Student: The target is a Roadblock/LAMTOR2 domain-containing protein from Chytriomycetaceae: MHLNSHFEMLLQSTSDLKAILVTDRDGVILIKVEEPNLPGKVTKAALSATFSLSCDQVGKLGMGKALMVTSAFDEYQIVQFTYPPLILSLIAPTNANAGLLMEIGSDLKDEILILAQAVAV

The starting nanobody, numbered sequentially, is: EVQLQASGGGLVQAGGSLRLSCAASGRTDSINLWAWFRQAPGKEREFVTAIRSSGPSTSYTDSVKGRFTISRDNAKNTVYLEMNSLKPEDTAVYYCATLTVEDLYGGRLRDISIYWGQGTQVTVSS

This is the structural model for those sequences.
């Protein structure tokens, strides 16, 4: 599976999906696929840094490690997965099917974990 | 493209040993990383171990550390998994995978690809 081409196909087949990002915890981009003319603000490095802080804060609840966070905003929703040391981010419109986004991100787990080993090892 | 063939699975008693092999064919010169995953009945596929195609770097999931050893033979385009002190909970289909990296357009695009083998069954009886 060619990861960039697979992510492009996911965007084309999922009308609500606007971008897929794979970054480290600091927001350094490994893979970025996005629709044309997507505002640059929705794919900035701060997205990953804020996710990491959110995971730290919810971790204080004593419920174990945060695996996924969804954030809904006025125009966008963002579903983010921790696949250490990487972060997978899915960007969509606010009214998109969140369950579908969660399933897409979950289905990418093994591919992102392989990529994570290439970064870590 | 890369094709992977995993072999060496079988039935073994608890405490026993098994050695898995995964041979790659096709465009193997771009392989950057080899990995083993496994999937037990009714469970999600999980990461087991990985080795870089160059240098000594390896990683292992906690449940197999000290019992499993990954190694490679680049001349044969083959990765191995030596499994010792096997437990019934190691029963699974074992999959090999590769990550390939190719630089395209004079290095302007880094093309990352992942290829999976068919898997080989390991059964550990109590």
């Amino acid at each position: 599976m060619h990861l960039n081409s697979h992510f492009e196909m996911l965007l084309q087949s999922t009308s609500d999906l606007k971008a897929i990002l794979v970054t480290d915890r600091d927001g350094v981009i490994l893979i970025k696929v996005e629709e044309p003319n997507l505002p640059g603000k929705v794919t900035k490095a701060a997205l990953s840094a804020t996710f990491s802080l959110s995971c730290d804060q919810v971790g204080k609840l004593g419920m174990g490690k945060a695996l996924m966070v969804t954030s809904a905003f006025d125009e966008y929703q963002i579903v983010q997965f921790t696949y250490p040391p990487l972060i997978l981010s899915l960007i969509a419109p606010t009214n998109a099917n969140a369950g579908l986004l969660m399933e897409i991100g979950s289905d990418l787990k093994d591919e992102i974990l392989i990529l994570a080993q290439a970064v870590a090892v | 493209e890369v094709q992977l063939q995993a072999s060496g699975g079988g039935l073994v008693q608890a405490g026993g040993s098994l050695r898995l092999s995964c041979a790659a064919s096709g465009r193997t010169d771009s392989i950057n990383l080899w990995a083993w995953f496994r999937q037990a009945p009714g469970k999600e596929r999980e990461f087991v171990t990985a080795i870089r195609s160059s240098g000594p770097s390896t990683s292992y999931t906690d449940s197999v550390k000290g019992r499993f050893t990954i190694s490679r033979d680049n001349a044969k385009n083959t990765v191995y998994l030596e499994m010792n002190s096997l437990k019934p909970e190691d029963t699974a289909v074992y999959y090999c995978a590769t990550l390939t990296v190719e630089d395209l357009y004079g290095g302007r695009l880094r093309d990352i690809s992942i290829y999976w083998g068919q898997g080989t069954q390991v059964t550990v009886s109590s």

Tutor: Every structure and outcome here is computed, with no binding measurements behind it.

Student: What does Thr58→Asn do in the binder's CDR2?

Tutor: Predicted affinity is essentially unchanged. Threonine only grazes the target's Val121, and asparagine makes no lasting contact, so little seems at stake. The starting design remains the current lead.

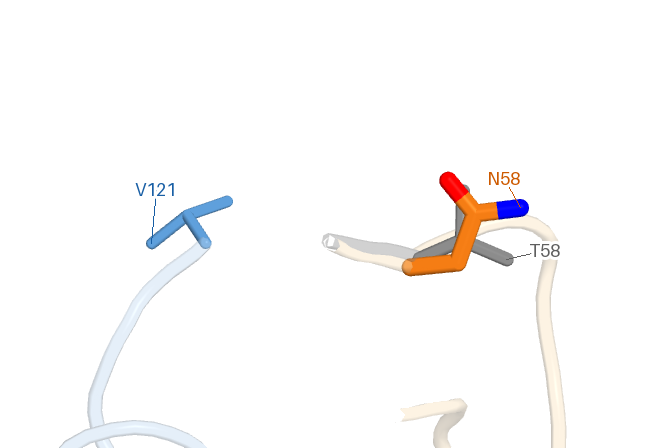
Thr58→Asn beside target Val121, with the old side chain gray, the new one orange and target residues blue. Throughout, dashed lines are the polar contacts of just the one model drawn; the discussion ignores those that don't recur across predictions.

Student: What about Leu99→Tyr + Ile112→Tyr in CDR3?

Tutor: The pair is predicted to diminish binding and is dropped. Tyr99 keeps leucine's contacts with target Ile114, Leu115 and Ala118. Tyr112 keeps the backbone hydrogen bond to target Leu3, but packs against Ile31 and Leu115 instead of Leu3 and Leu115. Binder Asp111 loses its hydrogen bond to target His2. This candidate alone cannot show which mutation is responsible.

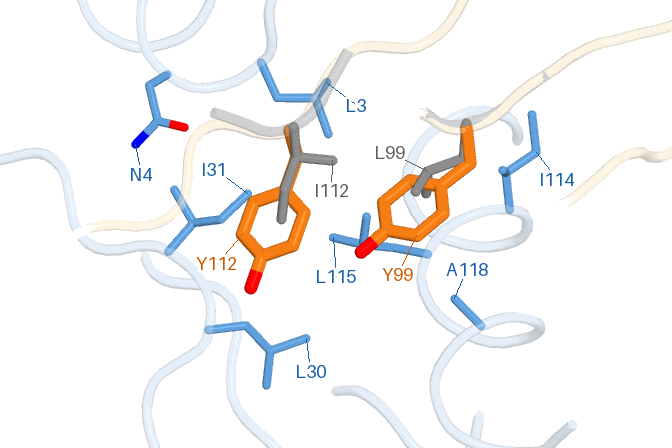
Leu99→Tyr + Ile112→Tyr near target Leu3, Ile31, Ile114, Leu115 and Ala118.

Student: And Ile114→Arg in the binder's CDR3?

Tutor: Predicted affinity falls sharply. The binder's isoleucine nestles against target Leu3, Glu111 and Ile114, and its backbone hydrogen-bonds to Met1's. With arginine, no reliable complex emerges. A long, charged side chain probably suits this largely hydrophobic spot poorly, despite the nearby glutamate.

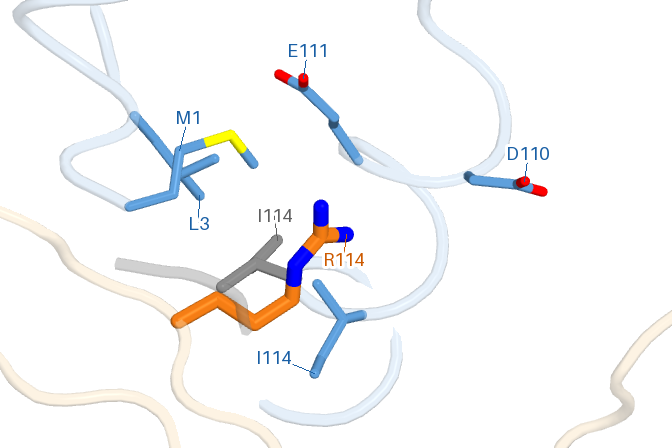
Binder Ile114→Arg with target Met1, Leu3, Asp110, Glu111 and Ile114.

Student: How does Ala97→Thr fare, at the base of CDR3?

Tutor: It is predicted to be tolerated. Alanine hardly reaches target Ile114, while threonine rests against it. The added contact brings no clear gain, so alanine stays.

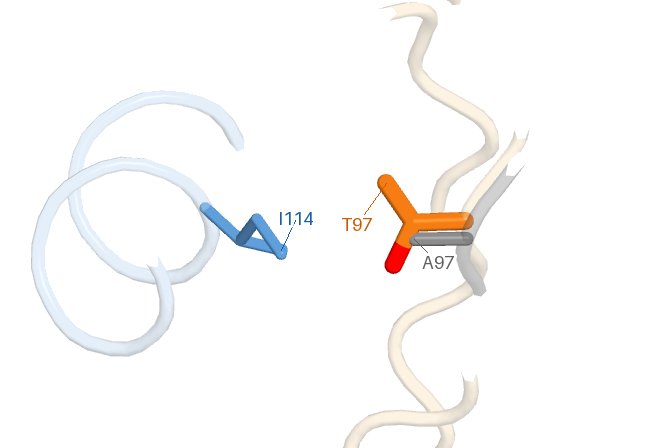
Ala97→Thr beside target Ile114.

Student: What happens with Ala50→Pro in CDR2?

Tutor: Predicted affinity holds about level, and the current lead stands. Both residues lie against target Gln117. Binder Arg52 gains hydrogen bonds to the backbone of target Gln117 and Ala120 but stops packing against Val121, while binder Ser59 loses its bond to Gln117. These changes may cancel out.

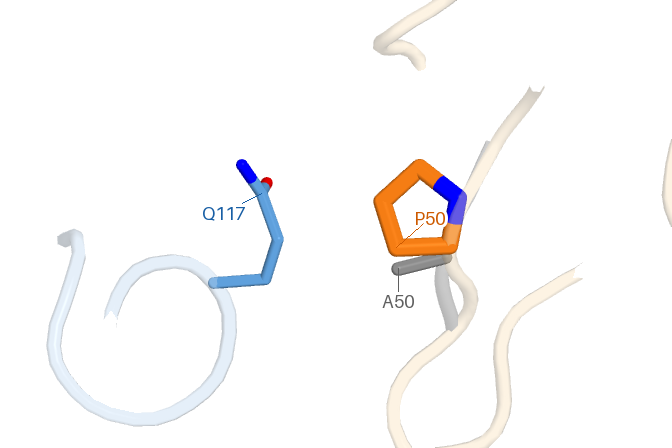
Ala50→Pro beside target Gln117.

Student: And Tyr105→Asp in CDR3?

Tutor: The swap is predicted to be neutral and is not kept. Neither residue touches the target consistently, which probably explains why trading a ring for a charge matters so little.

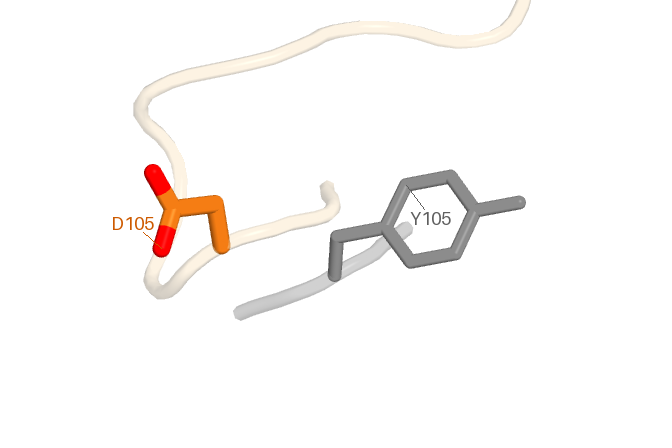
Tyr105→Asp, with no target residue close enough to draw.

Student: What does Leu33→Trp do in CDR1?

Tutor: It is predicted to be severely damaging. Leucine sits against target Gln117, whereas the tryptophan candidate has no dependable binding arrangement. The large double ring may not fit against that helix.

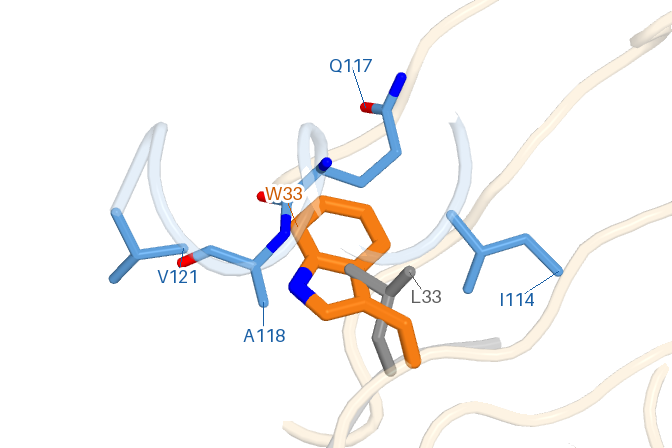
Leu33→Trp with target Ile114, Gln117, Ala118 and Val121.

Student: How about Leu99→Phe in CDR3?

Tutor: Predicted affinity falls steeply. Leucine covers a hydrophobic patch formed by target Ile114, Leu115 and Ala118, and with phenylalanine the placement becomes uncertain. Both side chains are nonpolar, so shape or size is the likely problem.

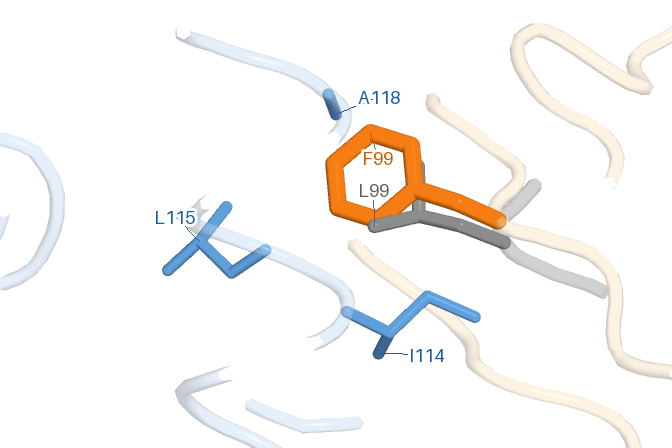
Leu99→Phe facing target Ile114, Leu115 and Ala118.

Student: What follows from Ile114→Tyr on the binder?

Tutor: It is predicted to diminish binding greatly. Tyrosine keeps the backbone bond to target Met1, packs against Met1, Leu3 and Glu111, and hydrogen-bonds to Glu111, but it leaves target Ile114. Binder Ile112 also gains contacts with target Asn4 and Ile31. However, the framework's Phe37 and Arg45 lose target Asp110, breaking a salt bridge, and binder Ala50 loses Gln117. The ring seems to win local contacts while unseating the wider interface.

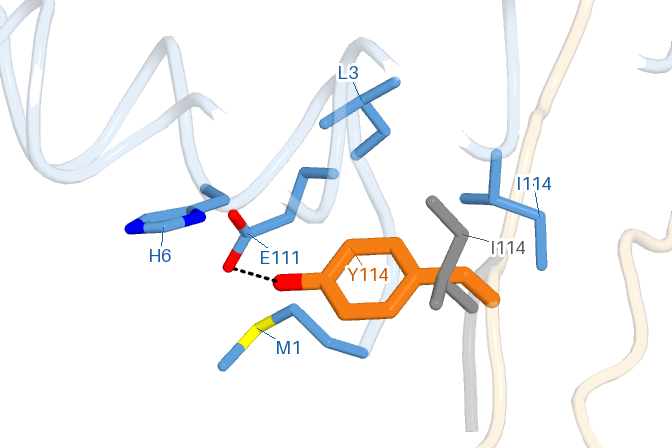
Binder Ile114→Tyr with target Met1, Leu3, His6, Glu111 and Ile114.

Student: And Ile112→Tyr by itself?

Tutor: Predicted affinity rises, and this becomes the current lead. Tyrosine keeps isoleucine's backbone bond to target Leu3 and its packing against Leu3 and Leu115, and also reaches Ile31. Covering more hydrophobic surface plausibly outweighs the lost contact between binder Leu99 and target Ile114. This also points to Leu99→Tyr as the liability in the earlier pair.

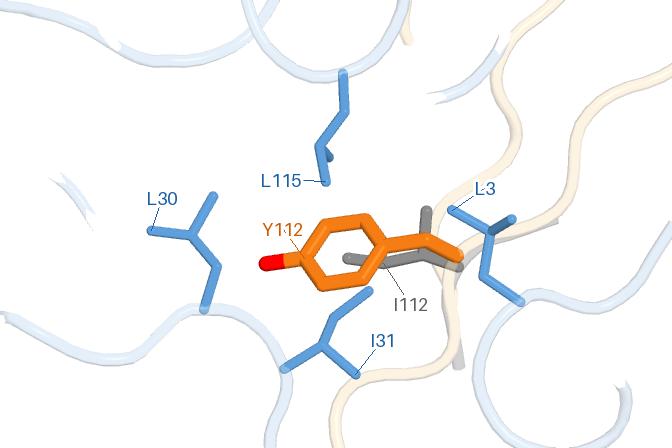
Ile112→Tyr with target Leu3, Leu30, Ile31 and Leu115.

Student: With Tyr112 in place, what does the binder's Ile114→Phe do?

Tutor: The mutation is predicted to be highly damaging. Isoleucine fits against target Leu3, Glu111 and Ile114, but phenylalanine yields no trustworthy complex. Together with the tyrosine result, that suggests an aromatic ring fits badly here, with or without a hydroxyl.

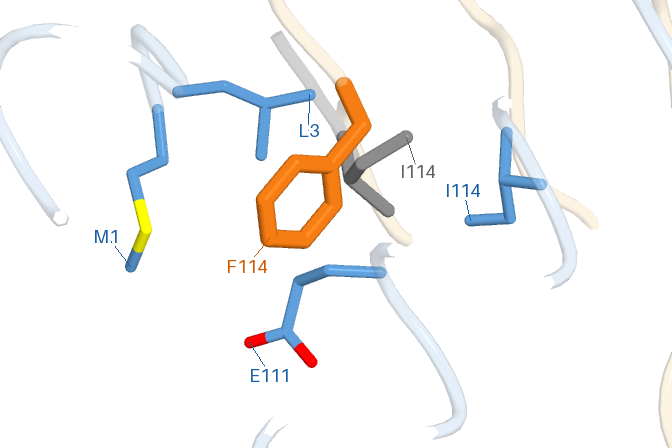
Binder Ile114→Phe with target Met1, Leu3, Glu111 and Ile114.

Student: What about Leu104→Gly + Ser113→Phe in CDR3?

Tutor: Together they are predicted to boost binding, and both join the current lead. Position 104 has no stable target contact before or after. Phe113 gives up serine's hydrogen bond to target His2 but still packs against it. Binder Arg45 gains packing on target Asp110, binder Leu99 shifts from target Leu115 to Ile114, and binder Arg110 gains a backbone hydrogen bond with target Asn4. The binder's Tyr112 and Ile114 stop packing against target Leu3. The ring may suit histidine, or glycine may relax the loop, but neither mutation is tested alone.

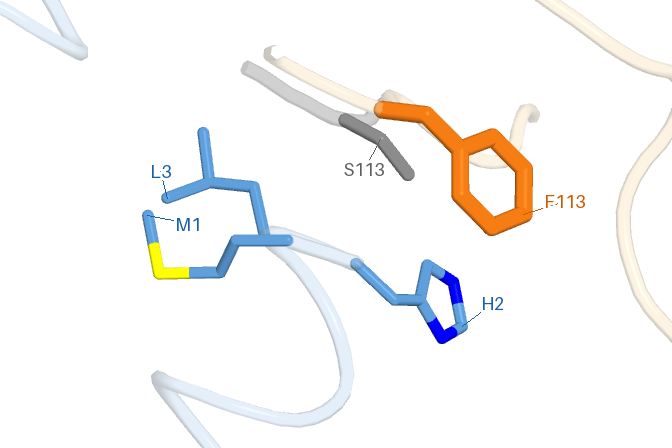
Ser113→Phe with target Met1, His2 and Leu3.

Student: How does Tyr112→Trp compare?

Tutor: Predicted affinity falls, so tyrosine stays. In the current lead it touches target Leu30, Ile31 and Leu115 and makes backbone bonds with Leu3 and Asn4. Tryptophan keeps all but the Leu30 contact. Binder Leu99 regains target Leu115, but binder Glu44 loses its salt bridge to target Lys109, and binder Arg45 its packing on Asp110. The bigger ring may nudge the nanobody out of position.

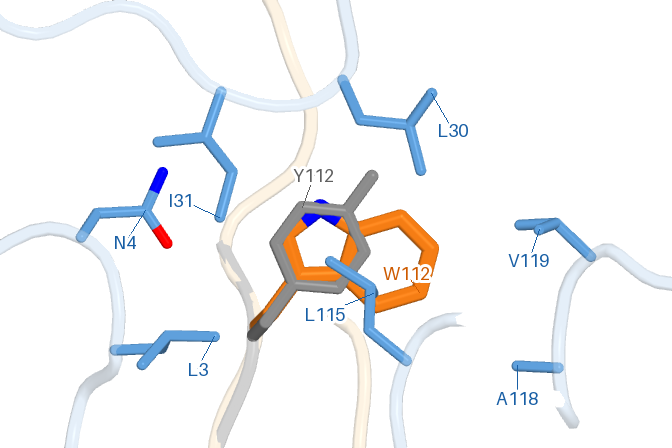
Tyr112→Trp near target Leu3, Asn4, Leu30, Ile31 and Leu115.

Student: And Leu99→Ser?

Tutor: A large fall in affinity is predicted. Leucine rests on target Ile114, and with serine no convincing arrangement is found. Since a small polar residue and the aromatics all fare poorly, this patch appears to need a medium-sized aliphatic side chain.

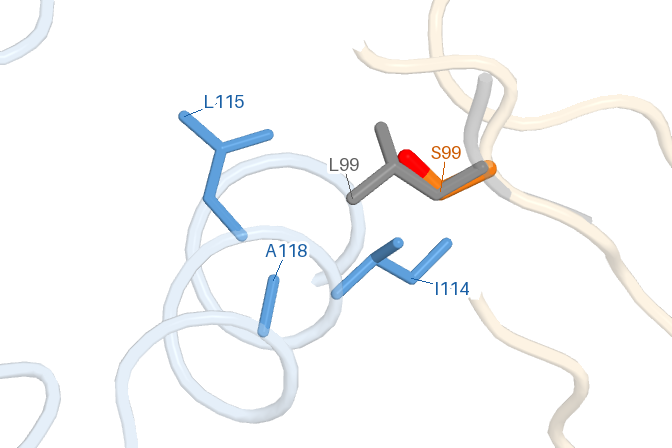
Leu99→Ser, laid onto the earlier design's pose, with target Ile114, Leu115 and Ala118.

Student: What comes of Leu33→Tyr + Ile114→Val on the binder?

Tutor: The combination is predicted to be damaging and is set aside. Tyr33 touches target Gln117 and Ala118, as leucine does in the current lead. Valine keeps the Met1 backbone bond and the contact with target Ile114, but no longer reaches Glu111. Binder Arg52 loses its hydrogen bond to target Ala118's backbone. Crowding at 33, underfilling at 114, or both could be responsible.

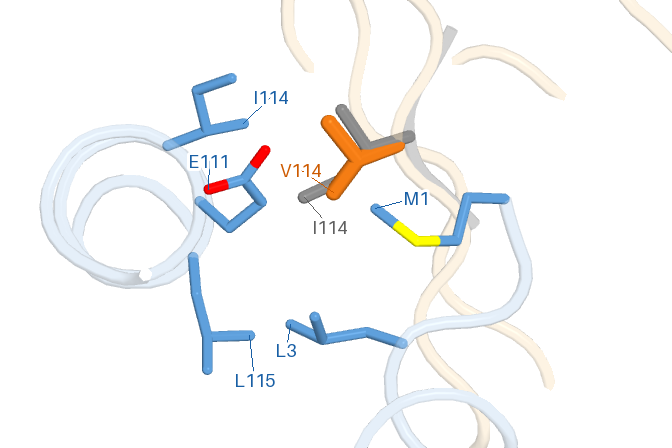
Binder Ile114→Val with target Met1, Leu3, Glu111, Ile114 and Leu115.

Student: And the binder's Ile114→Asn?

Tutor: Predicted affinity falls markedly. Isoleucine packs against target Glu111 and Ile114, while asparagine leaves the complex without a credible pose. The two are similar in size, so the polar amide probably cannot replace the nonpolar packing.

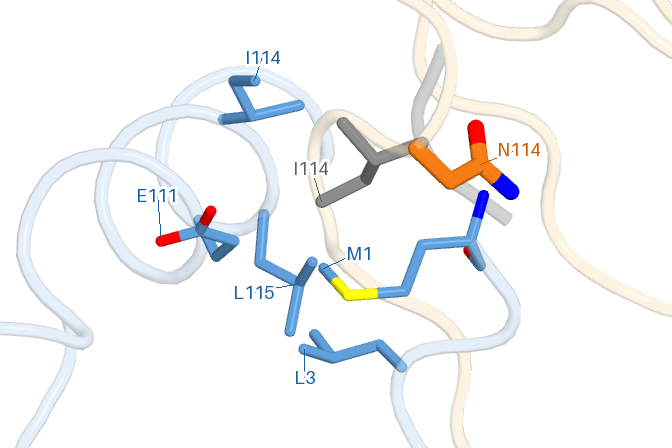
Binder Ile114→Asn, laid onto the earlier design's pose, with target Met1, Leu3, Glu111, Ile114 and Leu115.

Student: Which design comes out best overall?

Tutor: The one with Leu104→Gly + Ile112→Tyr + Ser113→Phe. Its interface is confidently modelled, and its predicted binding is far better than the starting design's. Its sequence is: EVQLQASGGGLVQAGGSLRLSCAASGRTDSINLWAWFRQAPGKEREFVTAIRSSGPSTSYTDSVKGRFTISRDNAKNTVYLEMNSLKPEDTAVYYCATLTVEDGYGGRLRDYFIYWGQGTQVTVSS

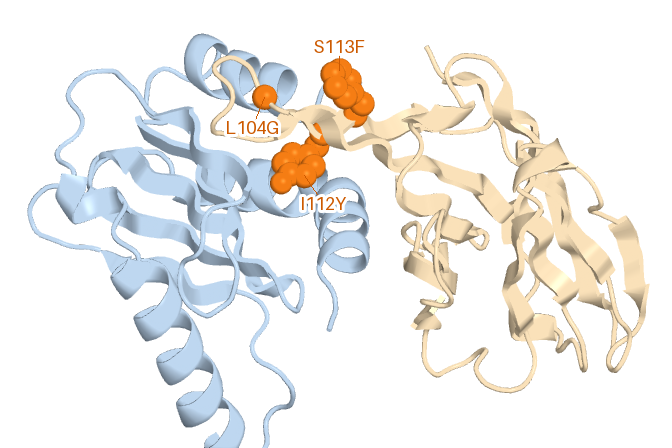
The final complex, with the target pale blue, the binder pale orange and side chains that differ from the start as orange spheres.

Student: So what does this target want from a binder?

Tutor: The predictions favor a CDR3 that pairs its backbone with the target's Met1 and Leu3 and lays well-fitted side chains on the neighboring hydrophobic surface. That means isoleucine at binder position 114 and leucine at 99, both against target Ile114, and tyrosine at 112, reaching target Leu30, Ile31 and Leu115. Phe113 beside target His2 is favored together with Gly104.

Along the target's C-terminal helix, the best model keeps binder Leu33, Phe47, Ala50 and Ser59 around Gln117, with Arg52 bonding to the backbone just beyond. The framework's Phe37 and Trp116 cover target Asp110 and Ile114, while its Glu44 and Arg45 form salt bridges with target Lys109 and Asp110. Of these, only positions 33 and 50 are probed by mutation.

The changes tried at binder positions 50, 58, 97 and 105 make little predicted difference. The predictions argue against tryptophan at 33 or 112, and against aromatic or polar replacements at 99 and 114.